A binder for this site on a bacterial bifunctional nuclease family protein had to cover a chemically mixed surface. Greasy side chains project from both strands and helices, with charged groups and backbone hydrogen-bonding sites among them. Burying hydrocarbon is generally favorable, but burying a polar group without a partner is costly.

Target sequence: MKQAEVIGILLDENSKVPIVVLKTLEDNMQLPIWIGPVEAMAIQNALDNVEPARPMTHDLIKEILFGLDVKVERVVITSLTDNTFYANLVLNSKGNEVIIDSRPSDAIAIALRTNSPIFIKEEVFETLKKEMDPDKRLSDYLDSLSPEDFGKYKM

Starting design, a 68-residue minibinder: MRRRREEERIQRALRLFQRALRAYEKSGKGKRGPGRLSEAAYQRLFRIVSFLLPDFDDLERLLREIAQ

Here is the predicted structure of the unmutated complex.
Amino acid sequence: MKQAEVIGILLDENSKVPIVVLKTLEDNMQLPIWIGPVEAMAIQNALDNVEPARPMTHDLIKEILFGLDVKVERVVITSLTDNTFYANLVLNSKGNEVIIDSRPSDAIAIALRTNSPIFIKEEVFETLKKEMDPDKRLSDYLDSLSPEDFGKYKM
Amino acid sequence: MRRRREEERIQRALRLFQRALRAYEKSGKGKRGPGRLSEAAYQRLFRIVSFLLPDFDDLERLLREIAQ
């Protein structure tokens, strides 16, 4: 698994849908995930350390876990299937591991509030690479490009 | 300088996106017209192109350029 951090929220002007961007710490790979506007606000508020004027669901979830002495050990982005990202919220309850399926947006919002690490399984990146292969015309097009088409890098 | 190199990367990524979009439309998998990718195909294409852009600001810039 690769540990990642939340870089920020973008608005996709084409669709008006927010995007949360994760970046892997080891190799700086960026992963954009389209999310809902309510969840994007929850993530942005956590990034900015903003106390909202209204109670937020993710804050309540944190308070419930804290009141029950349940620790959020980590969040894991586990897979990408049919353009849907899946996540696990990994909890520790009295020394027992509890794994909860979650939308990535909710899991991220909770991880930020609990200062818990976020991981991405390597299968997510492997799936992205495989999705390129079924579209041979796109893959052939990309393979025909030279380093000059991507900018000039000096070693 | 740094700003000029950033501009070159973004313009290359935009051209790549547009060329890939045209190739995708010719394959018969896209909808009619250049702006009619399925949501899934659009997101896949953007993720692929985003591997070429190391910075968050570059992604934001690319999204704005694509919208135009």

All structures and outcomes here were computed predictions, and none was confirmed by experiment. The binder had three helices, of which the second and third made most of the initial contacts. Each trial edited the working design, meaning the best design up to that point.

## Trial 1: R47T and F51L

In binder helix 2, R47 lay against target P32 and F85 and hydrogen-bonded to N83, while F51 touched target M29. Introduced together, R47T and F51L improved the predicted affinity, and both were carried forward.

The binder shifted, setting T47 against target P32 and L128, and L51 against target F125, L128 and M132. Reaching this hydrophobic helical patch probably outweighed the loss of hydrogen bonds to target N83, though neither edit was tested alone.

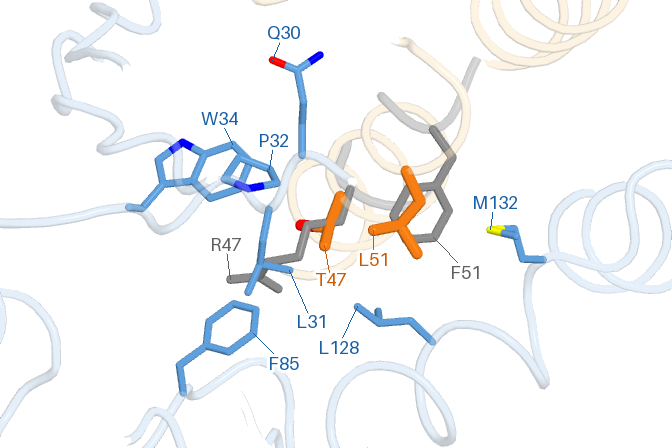
R47T and F51L near target P32, F85, L128 and M132, with old side chains gray, new ones orange and target residues blue. Only one of the repeated predictions is pictured each time, with dashes for its possible hydrogen bonds; only those that persist from model to model count as bonds in the text.

## Trial 2: T47D and L63Y

Binder T47 touched target P32 and L128, and L63, in binder helix 3, rested on target L10 and I19. The variant with T47D and L63Y was predicted to bind far less strongly and was discarded.

No reliable bound arrangement emerged. Burying a carboxylate at a nonpolar site may have been costly, as may fitting a ring in place of leucine.

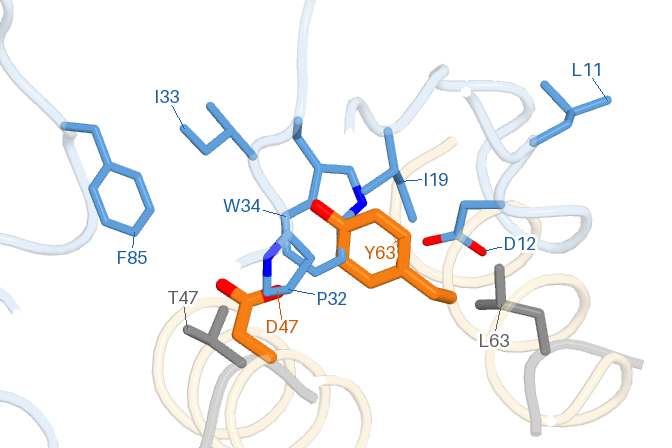
T47D and L63Y laid onto the earlier pose, near target D12, I19, P32 and F85.

## Trial 3: Q43R

Q43, in binder helix 2, lay against target W34. When Q43R was introduced, modelled binding improved, and the edit joined the working design.

R43 kept the same partner in a shifted pose. Arginine's flat, positive end can interact favorably with a tryptophan ring, which may explain a gain that came even as binder E39 approached the similarly charged target D12.

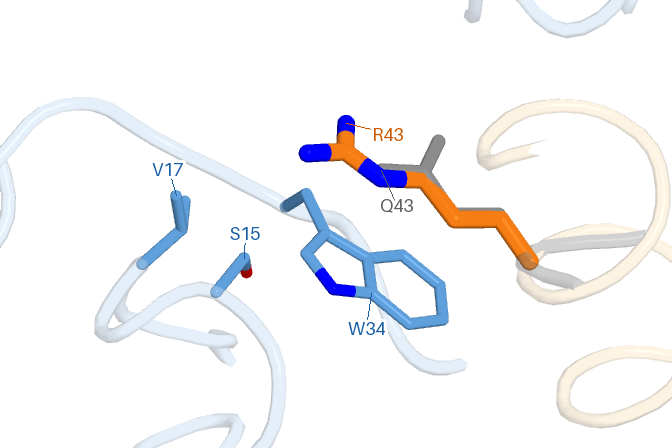
Q43R beside target S15, V17 and W34.

## Trial 4: R9Y, R43M and L52F

Binder R43 touched target W34, whereas binder R9 and L52 had no consistent partners. Carrying R9Y, R43M and L52F, the binder fell far below the working design in predicted binding, and the edits were dropped.

M43 still met target W34, F52 reached target M132, and Y9 stayed free. Losing the charge beside the tryptophan was a plausible cause, but was not isolated.

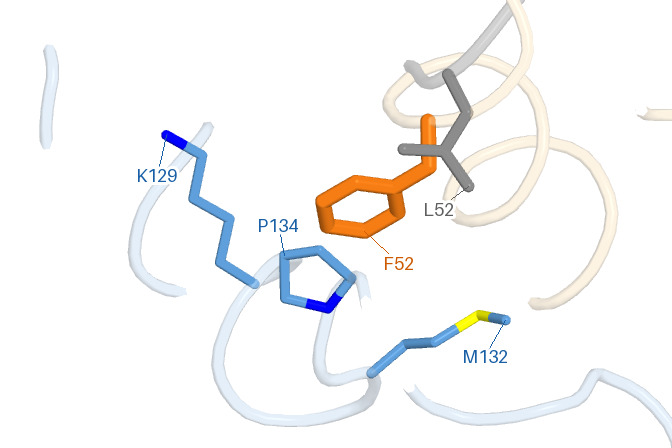
L52F near target K129, M132 and P134.

## Trial 5: L16F and A67L

L16, in binder helix 1, grazed target R137 and L138, and binder A67 touched target E13. Together, L16F and A67L lowered the computed affinity and were not kept.

F16 settled against target L138, Y141 and L142, while L67 only brushed target N14. The ring's added contacts did not translate into a gain, and either edit could have been responsible.

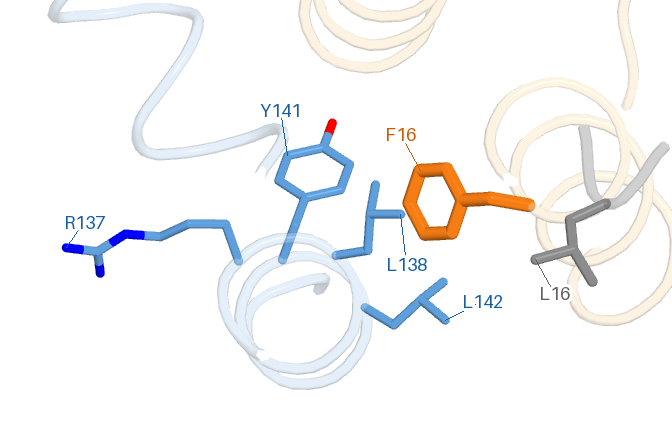
L16F beside target R137, L138, Y141 and L142.

## Trial 6: S50A

S50, in binder helix 2, sat against target P32. The S50A variant was predicted to bind about as strongly as the working design, so serine stayed.

Alanine preserved that contact, suggesting that the hydroxyl contributed little.

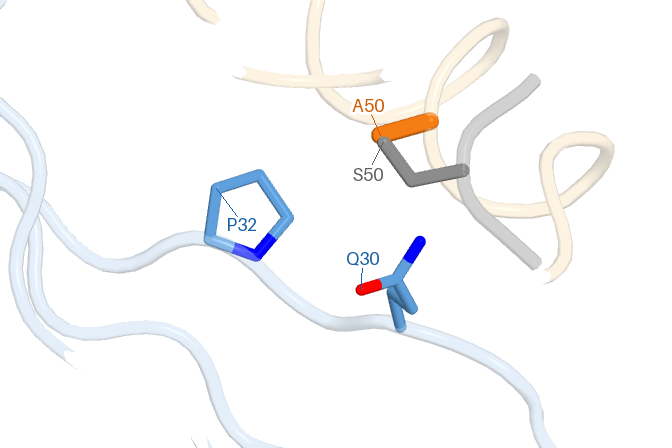
S50A beside target Q30 and P32.

## Trial 7: S38F and L63M

Binder loop residue S38 had no regular partner, and L63 touched target L10 and I19. With S38F and L63M introduced, modelled binding was essentially unchanged, and neither was adopted.

F38 found no partner, while M63 moved toward target D12 and E13. Binder F46 picked up target L10, perhaps compensating for that move.

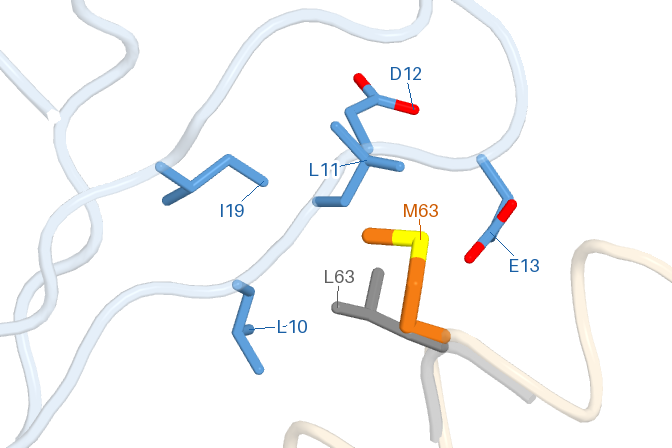
L63M near target L10, D12, E13 and I19.

## Trial 8: I48T

I48, in binder helix 2, contacted target L128 and M132. The binder carrying I48T matched the working design in predicted binding and did not replace it.

T48 retained only target M132. Threonine branches like isoleucine and may have preserved enough of its shape.

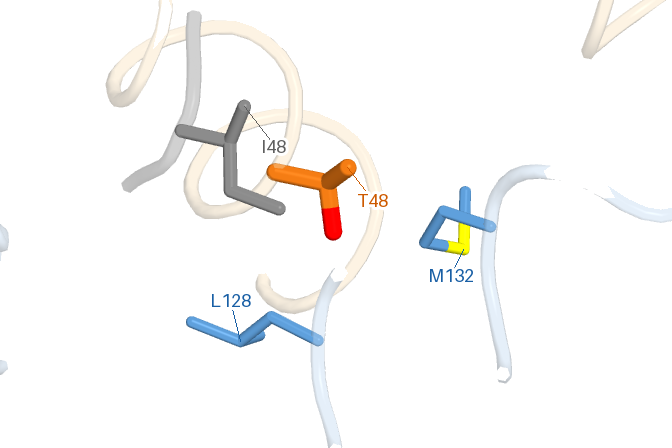
I48T near target L128 and M132, with the old binder laid onto the new pose.

## Trial 9: D55Q, E60K and L63M

The backbone of binder loop residue D55 hydrogen-bonded to target Q30. Binder E60 touched target L10, as did L63, which also met target I19. Together, D55Q, E60K and L63M left the predicted affinity about the same and were set aside.

Q55 kept the backbone bond, which needs no particular side chain. K60 only skimmed target L10 and M63 again met target D12 and E13, but binder L59 gained contact with L10, possibly balancing these changes.

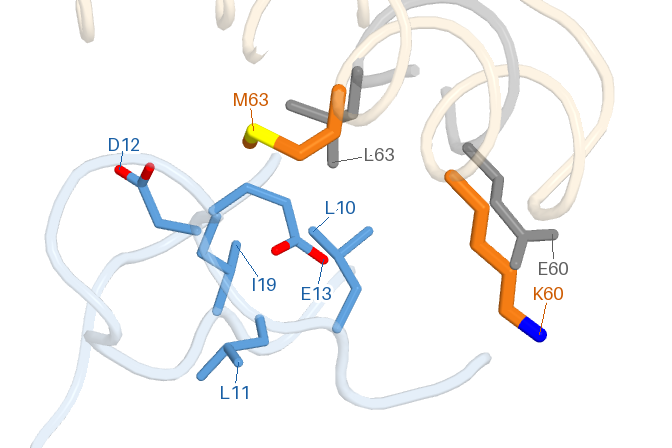
L63M and E60K near target L10, D12, E13 and I19.

## Trial 10: L52I and L63Y

Binder L52 lacked a stable contact, while L63 lay on target L10 and I19. The variant with L52I and L63Y was predicted to bind far more weakly and was rejected.

I52 remained unengaged, and Y63 kept both partners while adding target D12. Tyrosine here had now accompanied two large losses, suggesting that its rigid bulk fitted poorly, although it was never tested alone.

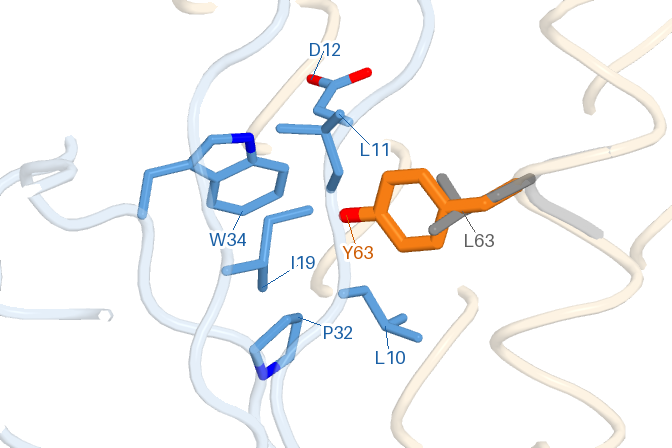
L63Y near target L10, D12, I19 and W34.

## Trial 11: Y24L, R43I and D55N

Y24, in binder helix 1, had no lasting contact, R43 lay on target W34, and the D55 backbone bonded to target Q30. When Y24L, R43I and D55N were introduced, predicted binding weakened greatly, and the working design stood.

The binder could not be placed with confidence. Given the earlier results at position 43, losing arginine was a reasonable but unproven explanation.

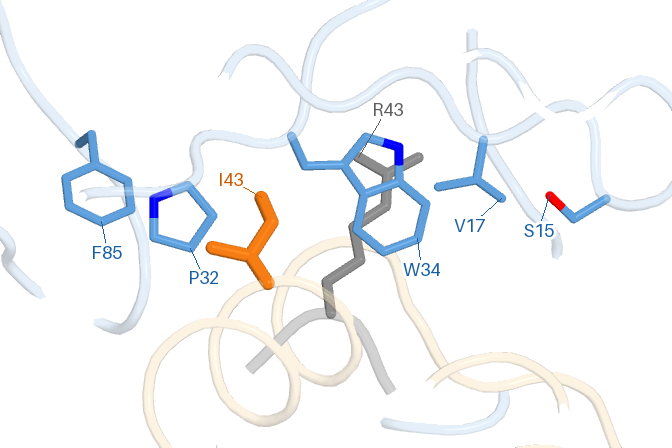
R43I near target V17, P32, W34 and F85.

## Trial 12: A20Y

A20, in binder helix 1, made no consistent target contact. The binder carrying A20Y was level with the working design in computed binding, and alanine was retained.

Y20 also lacked a partner, so the added ring probably buried little target surface.

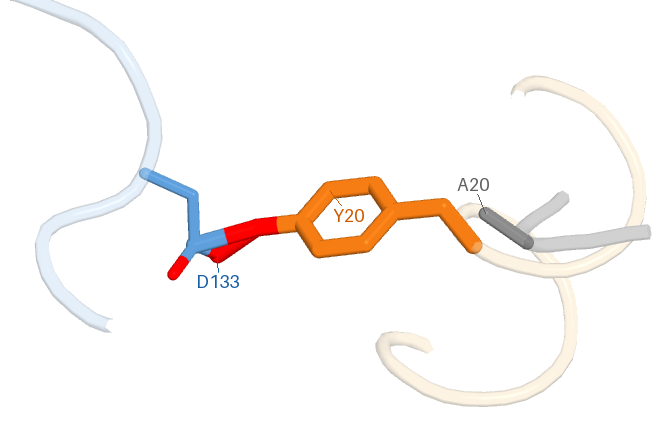
A20Y near target D133, with the old binder laid onto the new pose.

## Trial 13: L16F and L63E

Binder L16 lightly touched target R137 and L138, and L63 covered target L10 and I19. Introduced together, L16F and L63E reduced the predicted affinity and were dropped.

Neither new side chain held a contact. The binder shifted, its N-terminal end meeting the target while its L53 and P54 lost backbone hydrogen bonds to target Q30 and K23. Glutamate probably suited the greasy patch poorly, but L16F had also appeared in an earlier loss.

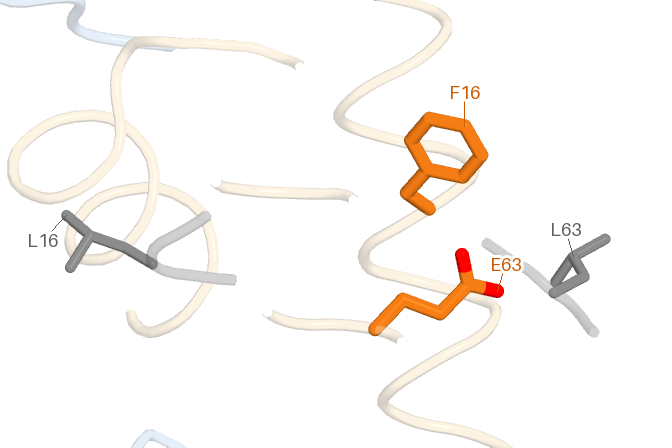
L16F and L63E, with the old binder laid onto the new pose and no target residue near enough to draw.

## Trial 14: R43I, L59I and L63R

Binder R43 contacted target W34, L59 met target V21 and Q30, and L63 met target L10 and I19. The variant with R43I, L59I and L63R was predicted to bind far less strongly and was discarded.

There was no dependable pose to inspect. Removing charge beside the tryptophan and adding it over nonpolar residues could both have hurt, and the part played by L59I remained unknown.

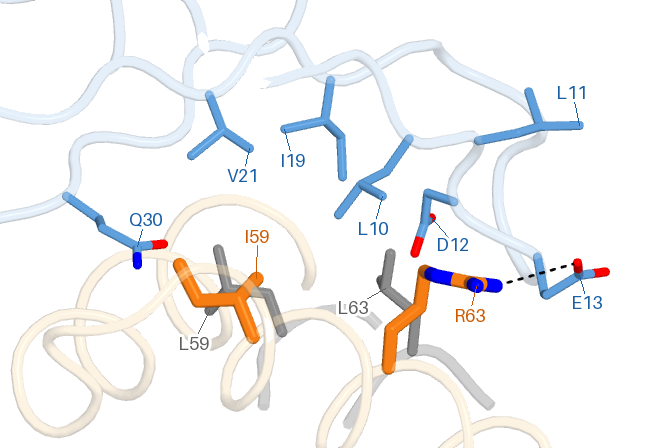
L63R and L59I near target L10, I19, V21 and Q30.

## Trial 15: P34W and R43F

Binder loop residue P34 had no steady partner, and R43 rested on the target's W34. With P34W and R43F introduced, modelled binding fell sharply, so neither was kept.

The new tryptophan stayed unengaged, while F43 touched target S15, V17 and W34. Broader nonpolar contact may have been no substitute for arginine, though removing proline could also have altered the loop.

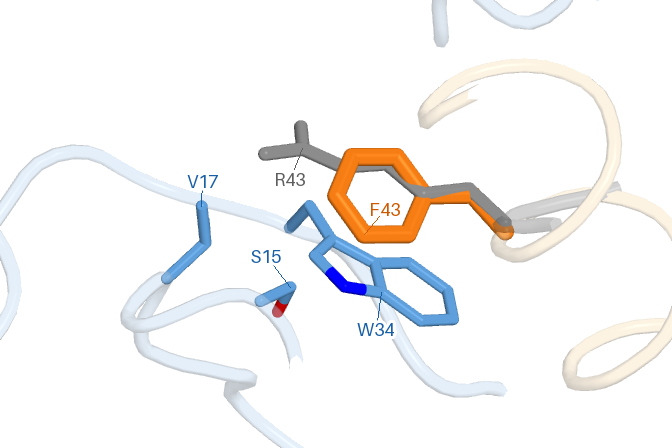
R43F beside target S15, V17 and W34.

## Trial 16: L16I, L37A and L45A

Binder L16 grazed target R137 and L138, loop residue L37 had no regular partner, and L45 touched target Y141. Carrying L16I, L37A and L45A, the binder outperformed the working design in predicted binding and replaced it.

In the shifted pose, I16 lay against target Y141 and L145, and neither alanine held a contact. Trimming two leucines may have let the helices settle differently, but the gain belonged to the three edits jointly.

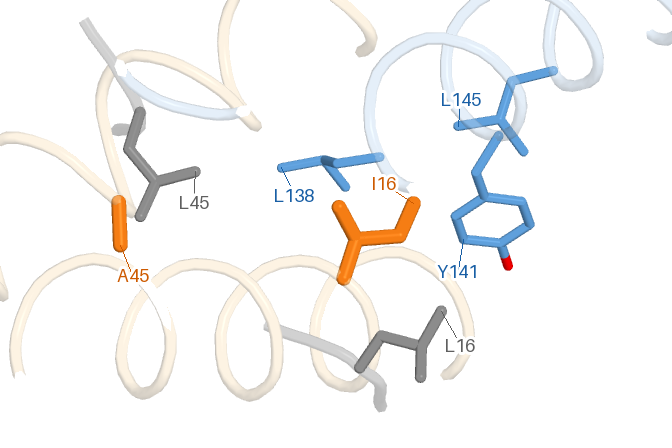
L16I and L45A near target L138, Y141 and L145, with the old binder laid onto the new pose.

## Trial 17: Y24W

Binder Y24 now rested against target E131 and M132. Introduced alone, Y24W severely compromised the predicted affinity and was rejected.

W24 instead met target N14, on another part of the site, and binder L52 lost target L142. The larger ring probably could not occupy tyrosine's place, and a new salt bridge from binder R19 to target D143 did not rescue the rearranged complex.

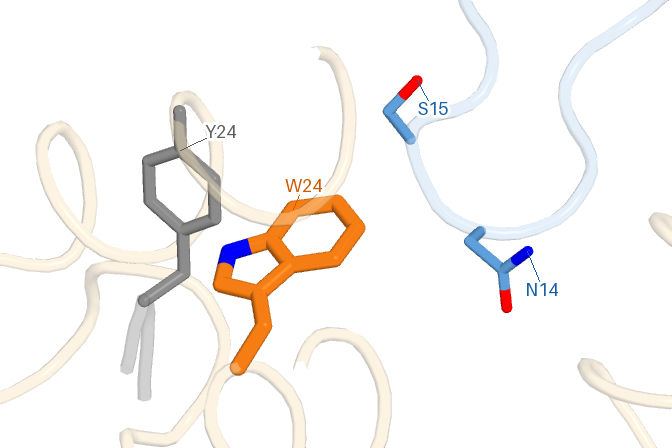
Y24W near target N14 and S15, with the old binder laid onto the new pose.

## Trial 18: Y42R and E60R

Binder Y42 touched and hydrogen-bonded to target D12, and E60 lay on target L10. The variant with Y42R and E60R was predicted to bind about as strongly as the working design and was not adopted.

R42 merely brushed target N14, while R60 kept target L10, probably through its hydrocarbon stem. The tyrosine's hydrogen bond appeared dispensable in this combination.

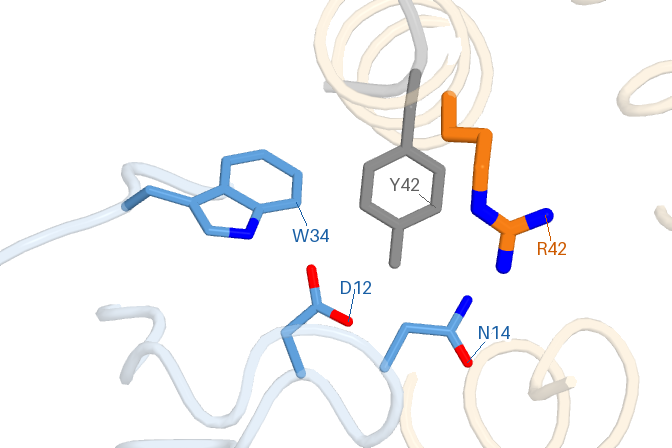
Y42R near target D12, N14 and W34.

## The final design and what the target favored

The best design came from trial 16. It carried L16I, L37A, Q43R, L45A, R47T and F51L, and was predicted to bind far better than the start.

Final sequence: MRRRREEERIQRALRIFQRALRAYEKSGKGKRGPGRASEAAYRRAFTIVSLLLPDFDDLERLLREIAQ

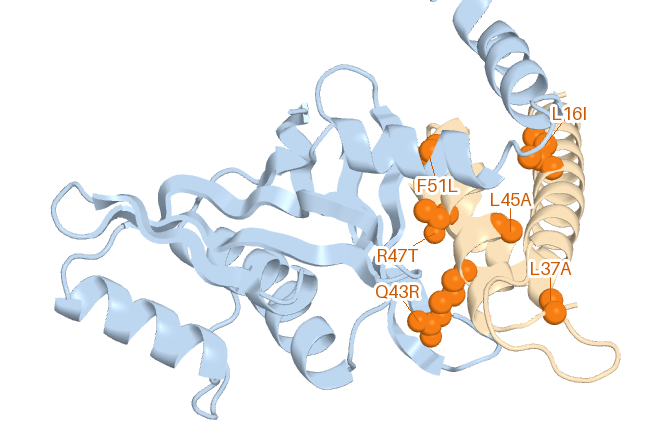
The final complex, with the target pale blue, the binder pale orange and side chains that differ from the start as orange spheres.

The predictions favored nonpolar cover over both the target's strands and its helices. On the strands, binder F46 met target P32 and W34, while binder F56, L59 and L63 covered the patch around target L10, I19 and V21. The binder loop from 53 to 55 added backbone hydrogen bonds to target Q30 and K23. Toward the helices, the favored combinations placed moderately sized, uncharged T47 and L51 against target L128, and I16 against target Y141 and L145. Binder R44 formed a salt bridge with target E131.

The clearest single-edit preferences were arginine over glutamine at binder position 43, beside target W34, and tyrosine over tryptophan at 24. Position 63 suited leucine or flexible methionine, while 20, 42, 48, 50 and 60 tolerated the replacements tried. On the weaker evidence of combined edits, the predictions argued against hydrophobic replacements at 43, aspartate at 47, phenylalanine at 16, and tyrosine or a charged side chain at 63.